# Designing a minibinder against an Ada metal-binding domain

The target is an Ada DNA repair metal-binding domain-containing protein from Pseudomonadota.

Target sequence: MDEDAMWSAVAHRDRDGDGRFVYAVRTTGVYCRPSCPSRRAKRENVAFHPDATAAEAAGFRPCRRCRPNAPPPALT

Starting binder sequence: SSDIDDQIQDALDSAVREAAALGPEAKAQAAEAVEEITQEGGDDPDAVERLVRRAAGNRGLSRRVRRILRRLLRRIRRIIRDWRRRS

Here is the predicted structure of the unmutated complex.
């Protein structure tokens, strides 16, 4: 998935992106799932990672609201 | 996303950058405050304003960080006021 597609998922809080990537916010130091209800960071302050492990290796911690390191909600 | 959302994000990001210029402890304090504001305030500008006001009065933060947050509060209030006049 390219970065434009990942950003579109974040911008629209698209649940289809959940479990496929996470985004890290440089300003706050947290990473989130695409569908996170928290106020969305600007694209220029976001880095994309394939999963929670990669985001944590880069020094980010999990968002307490969307809990991106937990299994995603069921998709049906 | 709306113009008011972008202006609010610019204000929040700027407060963290101002704090970062003071040193790593100030940056950490501001970043933690902004994290809480974004998580709890979401897309509601009035909730963001209330949370910024609470953070600006938090005696657990240094005086310099509280000063940055008070400037942020004034900027957020101006953004919301201008948005209401246009709506």
């Amino acid at each position: 998935m390219d970065e434009d597609a990942m950003w579109s998922a974040v911008a629209h809080r698209d649940r289809d992106g959940d479990g496929r990537f996470v985004y890290a916010v440089r300003t706050t130091g947290v990473y989130c799932r695409p569908s996170c209800p928290s106020r969305r960071a600007k694209r220029e302050n976001v880095a994309f990672h394939p999963d929670a492990t990669a985001a944590e290796a880069a020094g980010f911690r999990p968002c307490r609201r969307c809990r991106p390191n937990a299994p995603p909600p069921a998709l049906t | 996303s709306s113009d008011i959302d972008d202006q609010i994000q610019d204000a929040l990001d700027s407060a963290v950058r101002e704090a970062a210029a003071l040193g790593p402890e100030a940056k950490a304090q501001a970043a933690e405050a902004v994290e809480e504001i974004t998580q709890e305030g979401g897309d509601d500008p009035d909730a963001v304003e209330r949370l910024v006001r609470r953070a600006a009065g938090n005696r657990g933060l240094s005086r310099r960080v509280r000063r940055i947050l008070r400037r942020l509060l004034r900027r957020i209030r101006r953004i919301i006021r201008d948005w209401r006049r246009r709506s």

All structures and binding effects described here are computed predictions, not measurements.

## Helix 2 and the loop that follows it

The first design, E35S/Q39I/G42W, is predicted to diminish binding sharply. In the starting binder, our baseline, Glu35 on helix 2 rests against the target's Thr28 and Val30 and forms salt bridges with its Arg61 and Arg64. Binder Gln39 meets target Cys63 and Arg65, while Gly42, in the following loop, makes a backbone hydrogen bond to target Arg39. The variant has no reliable bound pose. Serine's short reach or tryptophan's bulk could be responsible, but the replacements cannot be judged separately.

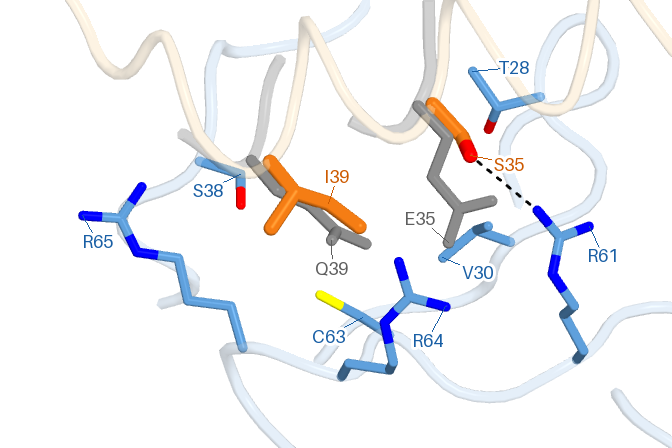
E35S and Q39I near target Thr28, Val30, Arg61 and Cys63 to Arg65, with old side chains in gray, new ones in orange and target residues in blue. In every panel, a dashed line is a polar contact in that particular model; the text counts only contacts that most of the models share.

## Around the target's Arg39

L12E, on helix 1, is expected to hurt badly. The binder's Leu12 only grazes target Arg39, yet with glutamate there the complex is no longer predicted with confidence. An acid near an arginine sounds attractive, but leucine may be helping the binder's helices pack together, a job that charged side chains do poorly.

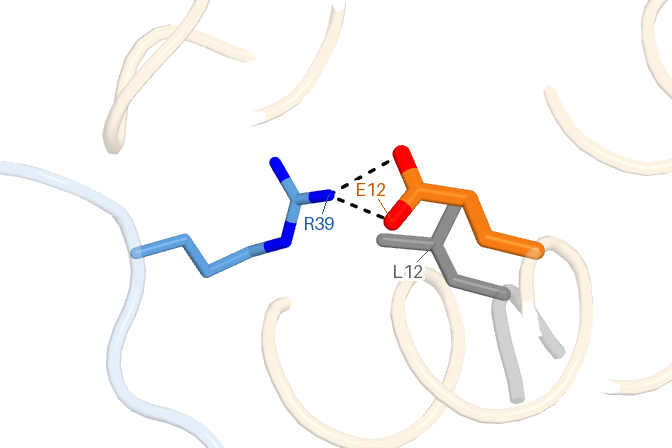
L12E beside the target's Arg39.

For D10W/G42W/V48L, the prediction is greatly diminished binding. Asp10 on binder helix 1 normally pairs with target Lys42, and Val48 on helix 3 lies at the fringe of target Arg39. No convincing pose remains. Tryptophan cannot supply the aspartate's charge, and at position 42 it may distort the loop whose backbone holds Arg39.

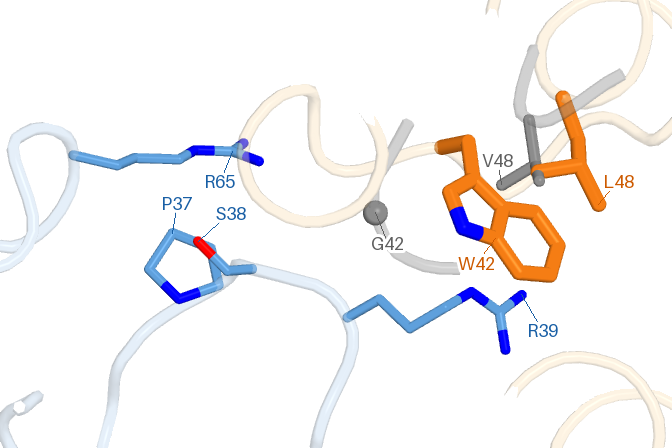
G42W and V48L laid onto the baseline pose, with target Pro37, Ser38, Arg39 and Arg65.

D5G/I8V/L12H/A31I is also expected to hurt severely. On the baseline's helix 1, Asp5 holds target Arg39 through a salt bridge and a backbone hydrogen bond, Ile8 leans against it and Leu12 sits close by. Ala31 on helix 2 skims the target's Thr27 and Thr28. The variant cannot be placed reliably, plausibly because removing the acid and trimming the isoleucine strips away both the charge and the nonpolar support that suit an arginine.

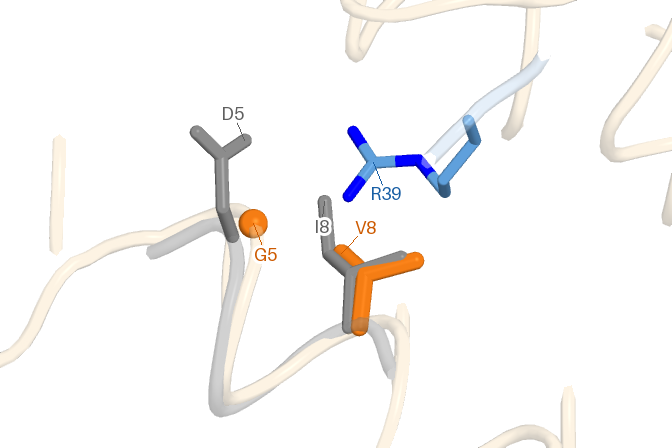
D5G and I8V overlaid on the baseline pose around target Arg39.

## The binder's loop and helices 1 and 2

Combining E35N/Q39H/G42D is predicted to diminish binding by a wide margin. With no dependable pose, the old contacts to the target's Arg39, Arg61, Arg64 and Arg65 cannot be traced. Asparagine may be too short to reach as binder Glu35 does. Aspartate suits the target's positive charge, but the loop may need a backbone shape that glycine adopts more easily.

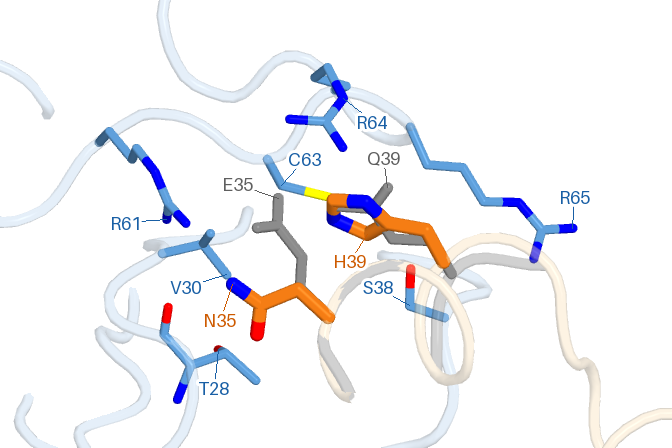
Q39H and E35N laid onto the baseline pose, facing target Thr28, Val30, Arg61 and Cys63 to Arg65.

On its own, D43H is expected to hurt a great deal. Asp43, in the binder's loop, forms a salt bridge with target Arg13, and the histidine variant finds no well-defined position on the target. Histidine is bulkier and mostly neutral, which suggests that a small negative side chain here is an important anchor.

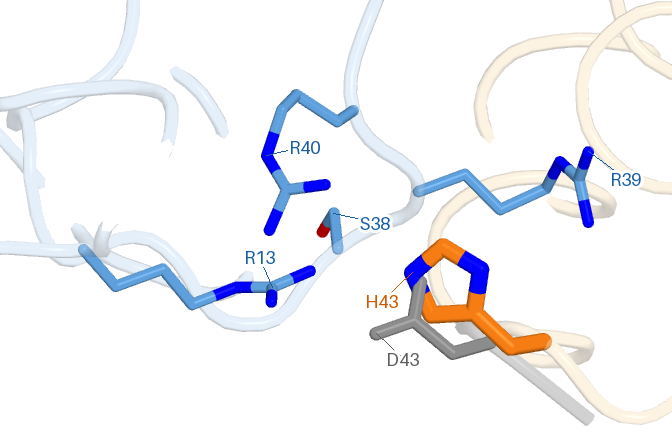
D43H with the target's Arg13, Ser38, Arg39 and Arg40.

Back on helix 1, L12K is predicted to diminish binding steeply. Leucine's glancing contact with target Arg39 again gives way to an uncertain complex. Repulsion between lysine and arginine cannot explain why glutamate fares so poorly too, so the likelier inference is that binder position 12 needs to be hydrophobic.

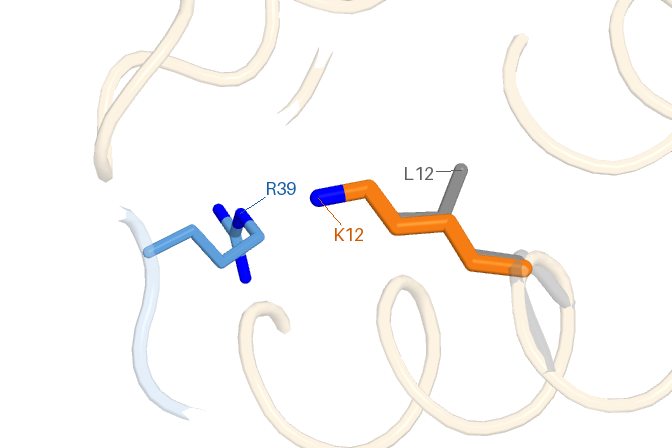
L12K superimposed on the baseline pose next to target Arg39.

The design Q39V/G42E/D43N is expected to hurt heavily. It alters the binder stretch that touches the target's Cys63, Arg65, Arg39 and Arg13, and it yields no trustworthy pose. Asparagine keeps the shape of Asp43 without its charge, valine is a weaker helix former than glutamine, and glutamate restricts the loop more than glycine does. Any of these could contribute.

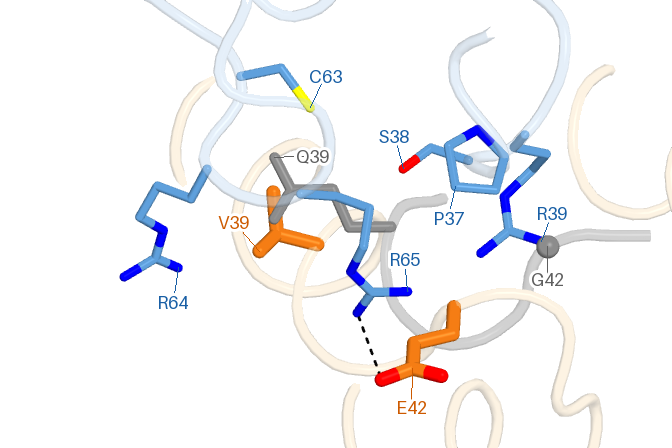
Q39V and G42E beside target Pro37 to Arg39 and Cys63 to Arg65.

With Q9D/D13Q/E35Y/Q39D, predicted binding is again much diminished. On the baseline's helix 1, Gln9 lies against target Arg39 and Lys42, and Asp13 hydrogen bonds to target Asn45. The variant's own contacts are too uncertain to read. Short aspartates may fail to cover the surfaces that the glutamines reach, and tyrosine may crowd the site of binder Glu35. The starting sequence remains the baseline.

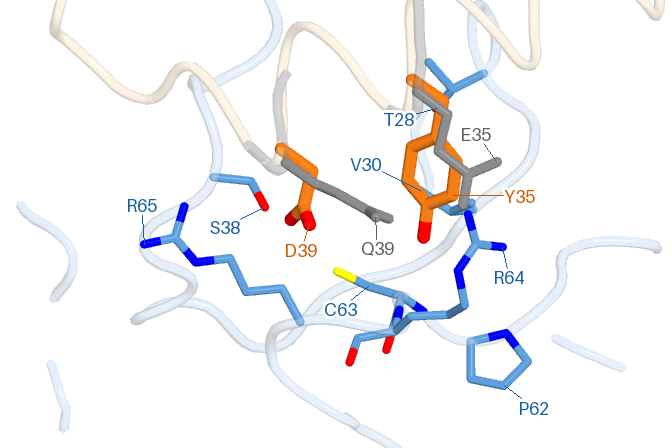
E35Y and Q39D laid onto the baseline pose, near target Thr28, Val30 and Pro62 to Arg65.

## The rim of the interface

A31Q, on helix 2, is predicted to leave binding essentially unchanged. Where alanine only brushes the target's Thr27 and Thr28, glutamine settles against Thr28 and hydrogen bonds to the backbone of target Arg26. Meanwhile, binder Val16 loses its contact with Thr27. The gain and loss may cancel, and the replacement is not kept.

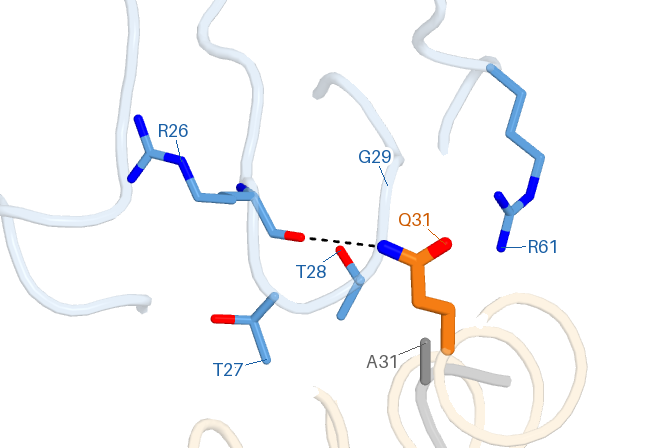
A31Q with target Arg26, Thr27, Thr28, Gly29 and Arg61.

P45I, on helix 3, is predicted to boost binding. The binder's Pro45 has no lasting contact with the target, and isoleucine only just reaches target Arg39, while binder Asp5 loses its backbone hydrogen bond to that arginine. These contacts do not explain the gain, though removing proline's rigid ring might let the neighboring loop settle differently. P45I joins the baseline.

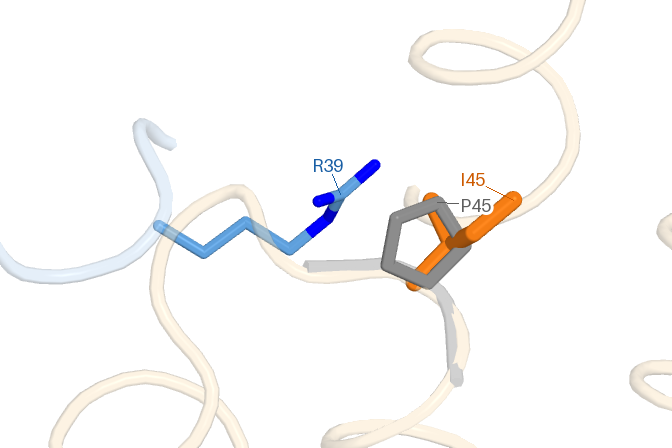
P45I next to the target's Arg39.

Added to this baseline, Q9Y/E40W/G42E is expected to hurt severely. Binder Gln9 now hydrogen bonds to target Arg39 as well as lying against it and Lys42, while Glu40 on helix 2 makes only faint contact with target Arg65. The variant has no credible docked arrangement. The large rings may fit poorly, and every design so far that replaces binder Gly42 has suffered, although always alongside other changes.

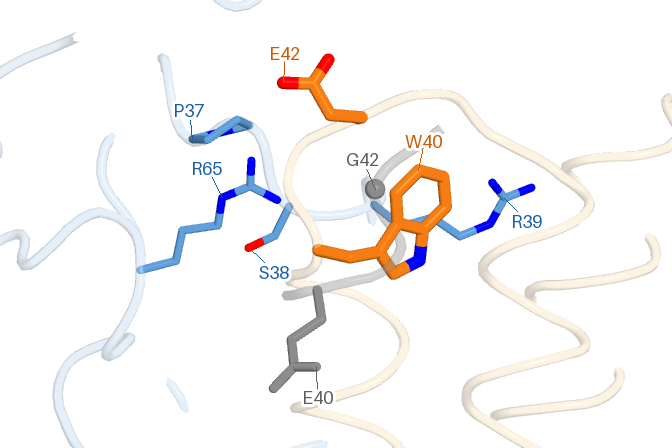
G42E and E40W overlaid on the baseline pose, with target Pro37, Ser38, Arg39 and Arg65.

I4R/I8S/E32D/D43L is predicted to diminish binding drastically. In the baseline, Ile4 on helix 1 and Glu32 on helix 2 make only marginal contact with target Arg39 and Arg64, respectively. No clear pose emerges for the variant, and the other replacements are the stronger suspects: serine removes Ile8's nonpolar support for target Arg39, and leucine cannot reproduce Asp43's salt bridge to target Arg13.

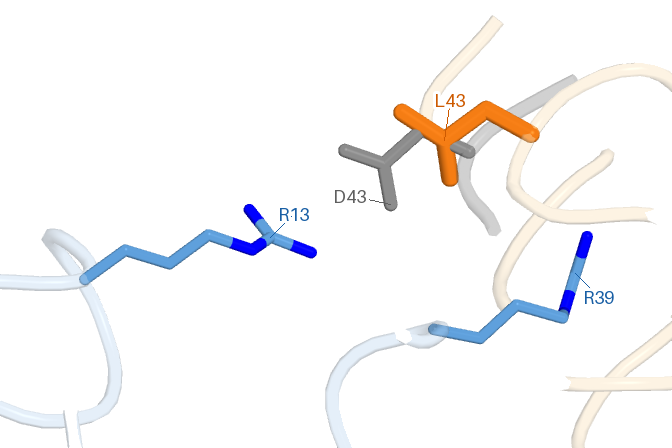
D43L with the target's Arg13 and Arg39.

## Helix 2 and the target's loop from Arg61 to Arg65

By itself, Q39E is expected to hurt. Binder Gln39 lies against target Cys63 and Arg65 and makes a backbone hydrogen bond to the latter. Glutamate keeps that bond and the Cys63 contact and adds a salt bridge to target Arg64, but loses the packing against Arg65. Binder Glu32 also pairs with Arg64. The lost packing, or acids crowding around one arginine, may outweigh the new attraction, and the baseline keeps its glutamine.

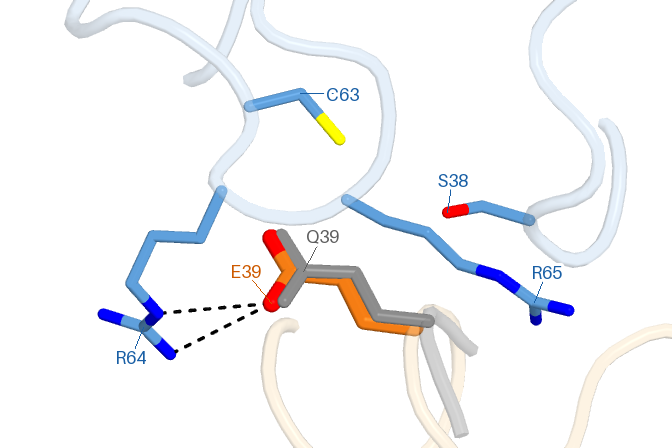
Q39E among target Ser38, Cys63, Arg64 and Arg65.

The combination S2G/V16I/E35Q/T38M is expected to help. On binder helix 1, position 2 has no stable target contact either way, and Ile16 rests on target Thr27 as valine did. On helix 2, Met38 preserves threonine's packing and backbone-to-backbone hydrogen bond with target Arg39, and its longer side chain also reaches target Ala41.

Binder Gln35 stays against the target's Thr28 and Val30 but exchanges its salt bridges for a hydrogen bond to Arg61. Other binder acids take over, with Glu32 pairing with target Arg61 and Arg64, and Glu36 with Arg64. Broader packing and redistributed charge pairs could both contribute, so no single replacement gets the credit. All four enter the baseline.

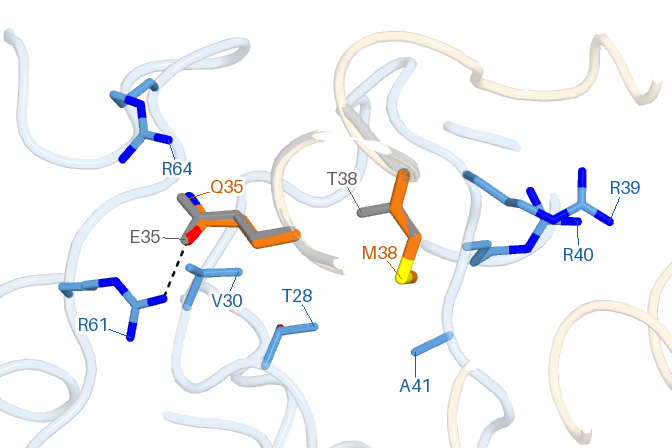
E35Q and T38M with target Thr28, Val30, Arg39, Ala41, Arg61 and Arg64.

E32D/E36T/Q39E, all on helix 2, is predicted to boost binding. The shorter Asp32 lets go of target Arg61 but still pairs with Arg64, and Thr36 replaces a salt bridge to Arg64 with a hydrogen bond. Glu39 retains glutamine's contacts with target Cys63 and Arg65, and now also lies along Arg64, forming a salt bridge with it and a hydrogen bond to its backbone. Binder Gln35 shifts its packing from target Thr28 to Arg64, while binder Ile16 picks up Thr28.

Q39E is thus unfavorable alone in an earlier baseline, yet part of a gain here. With binder positions 35 and 36 now neutral, Glu39 may face less competition for Arg64, though no design isolates that effect. All three replacements are kept.

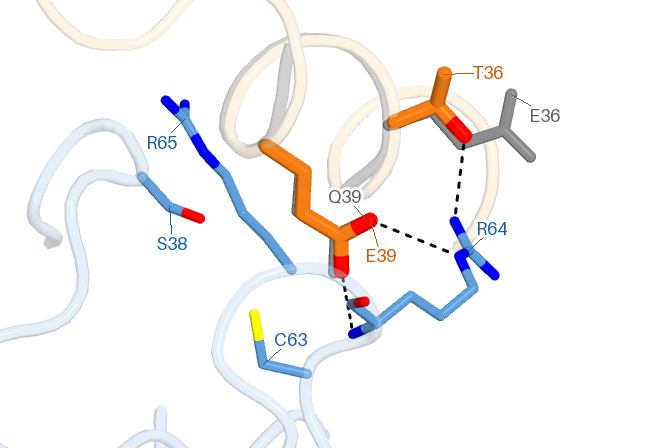
Q39E and E36T beside target Ser38, Cys63, Arg64 and Arg65.

## The whole interface

The best design carries S2G/V16I/E32D/E35Q/E36T/T38M/Q39E/P45I, a set predicted to boost binding greatly over the start.

Final binder sequence: SGDIDDQIQDALDSAIREAAALGPEAKAQAADAVQTIMEEGGDDIDAVERLVRRAAGNRGLSRRVRRILRRLLRRIRRIIRDWRRRS

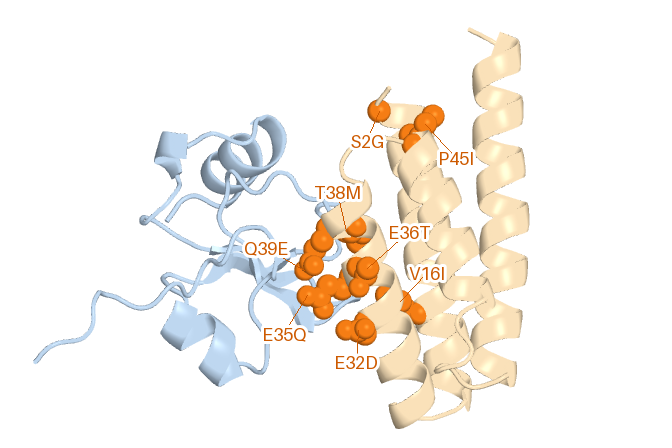
The final complex, with the target in pale blue, the binder in pale orange and side chains that differ from the start as orange spheres.

## What this target wants from a binder

The target presents mostly loops rich in arginine, and the predictions favor well-placed acids backed by close packing. On the binder, that means Asp5, Asp10 and Asp43 facing the target's Arg39, Lys42 and Arg13, respectively, and Asp13 hydrogen bonding to target Asn45. Target Arg39 is a hub, surrounded by the binder's nonpolar Ile8 and Met38, its polar Gln9, and the backbones of positions 38 and 42.

Target Arg64 is the other hub. Here the favored binder mixes acids at 32 and 39 with neutral polar residues at 35 and 36. Nonpolar side chains at binder positions 16, 31 and 34 cover target Thr28, and isoleucine is preferred to proline at 45.

The predictions argue against putting either charge on binder Leu12 or giving up the acid at 43. They also suggest keeping Gly42 and Ile8, although that evidence comes only from combined replacements. Simply adding negative charge is not favored: an extra acid appears useful only when its neighbors let it reach an arginine while preserving the packing around it.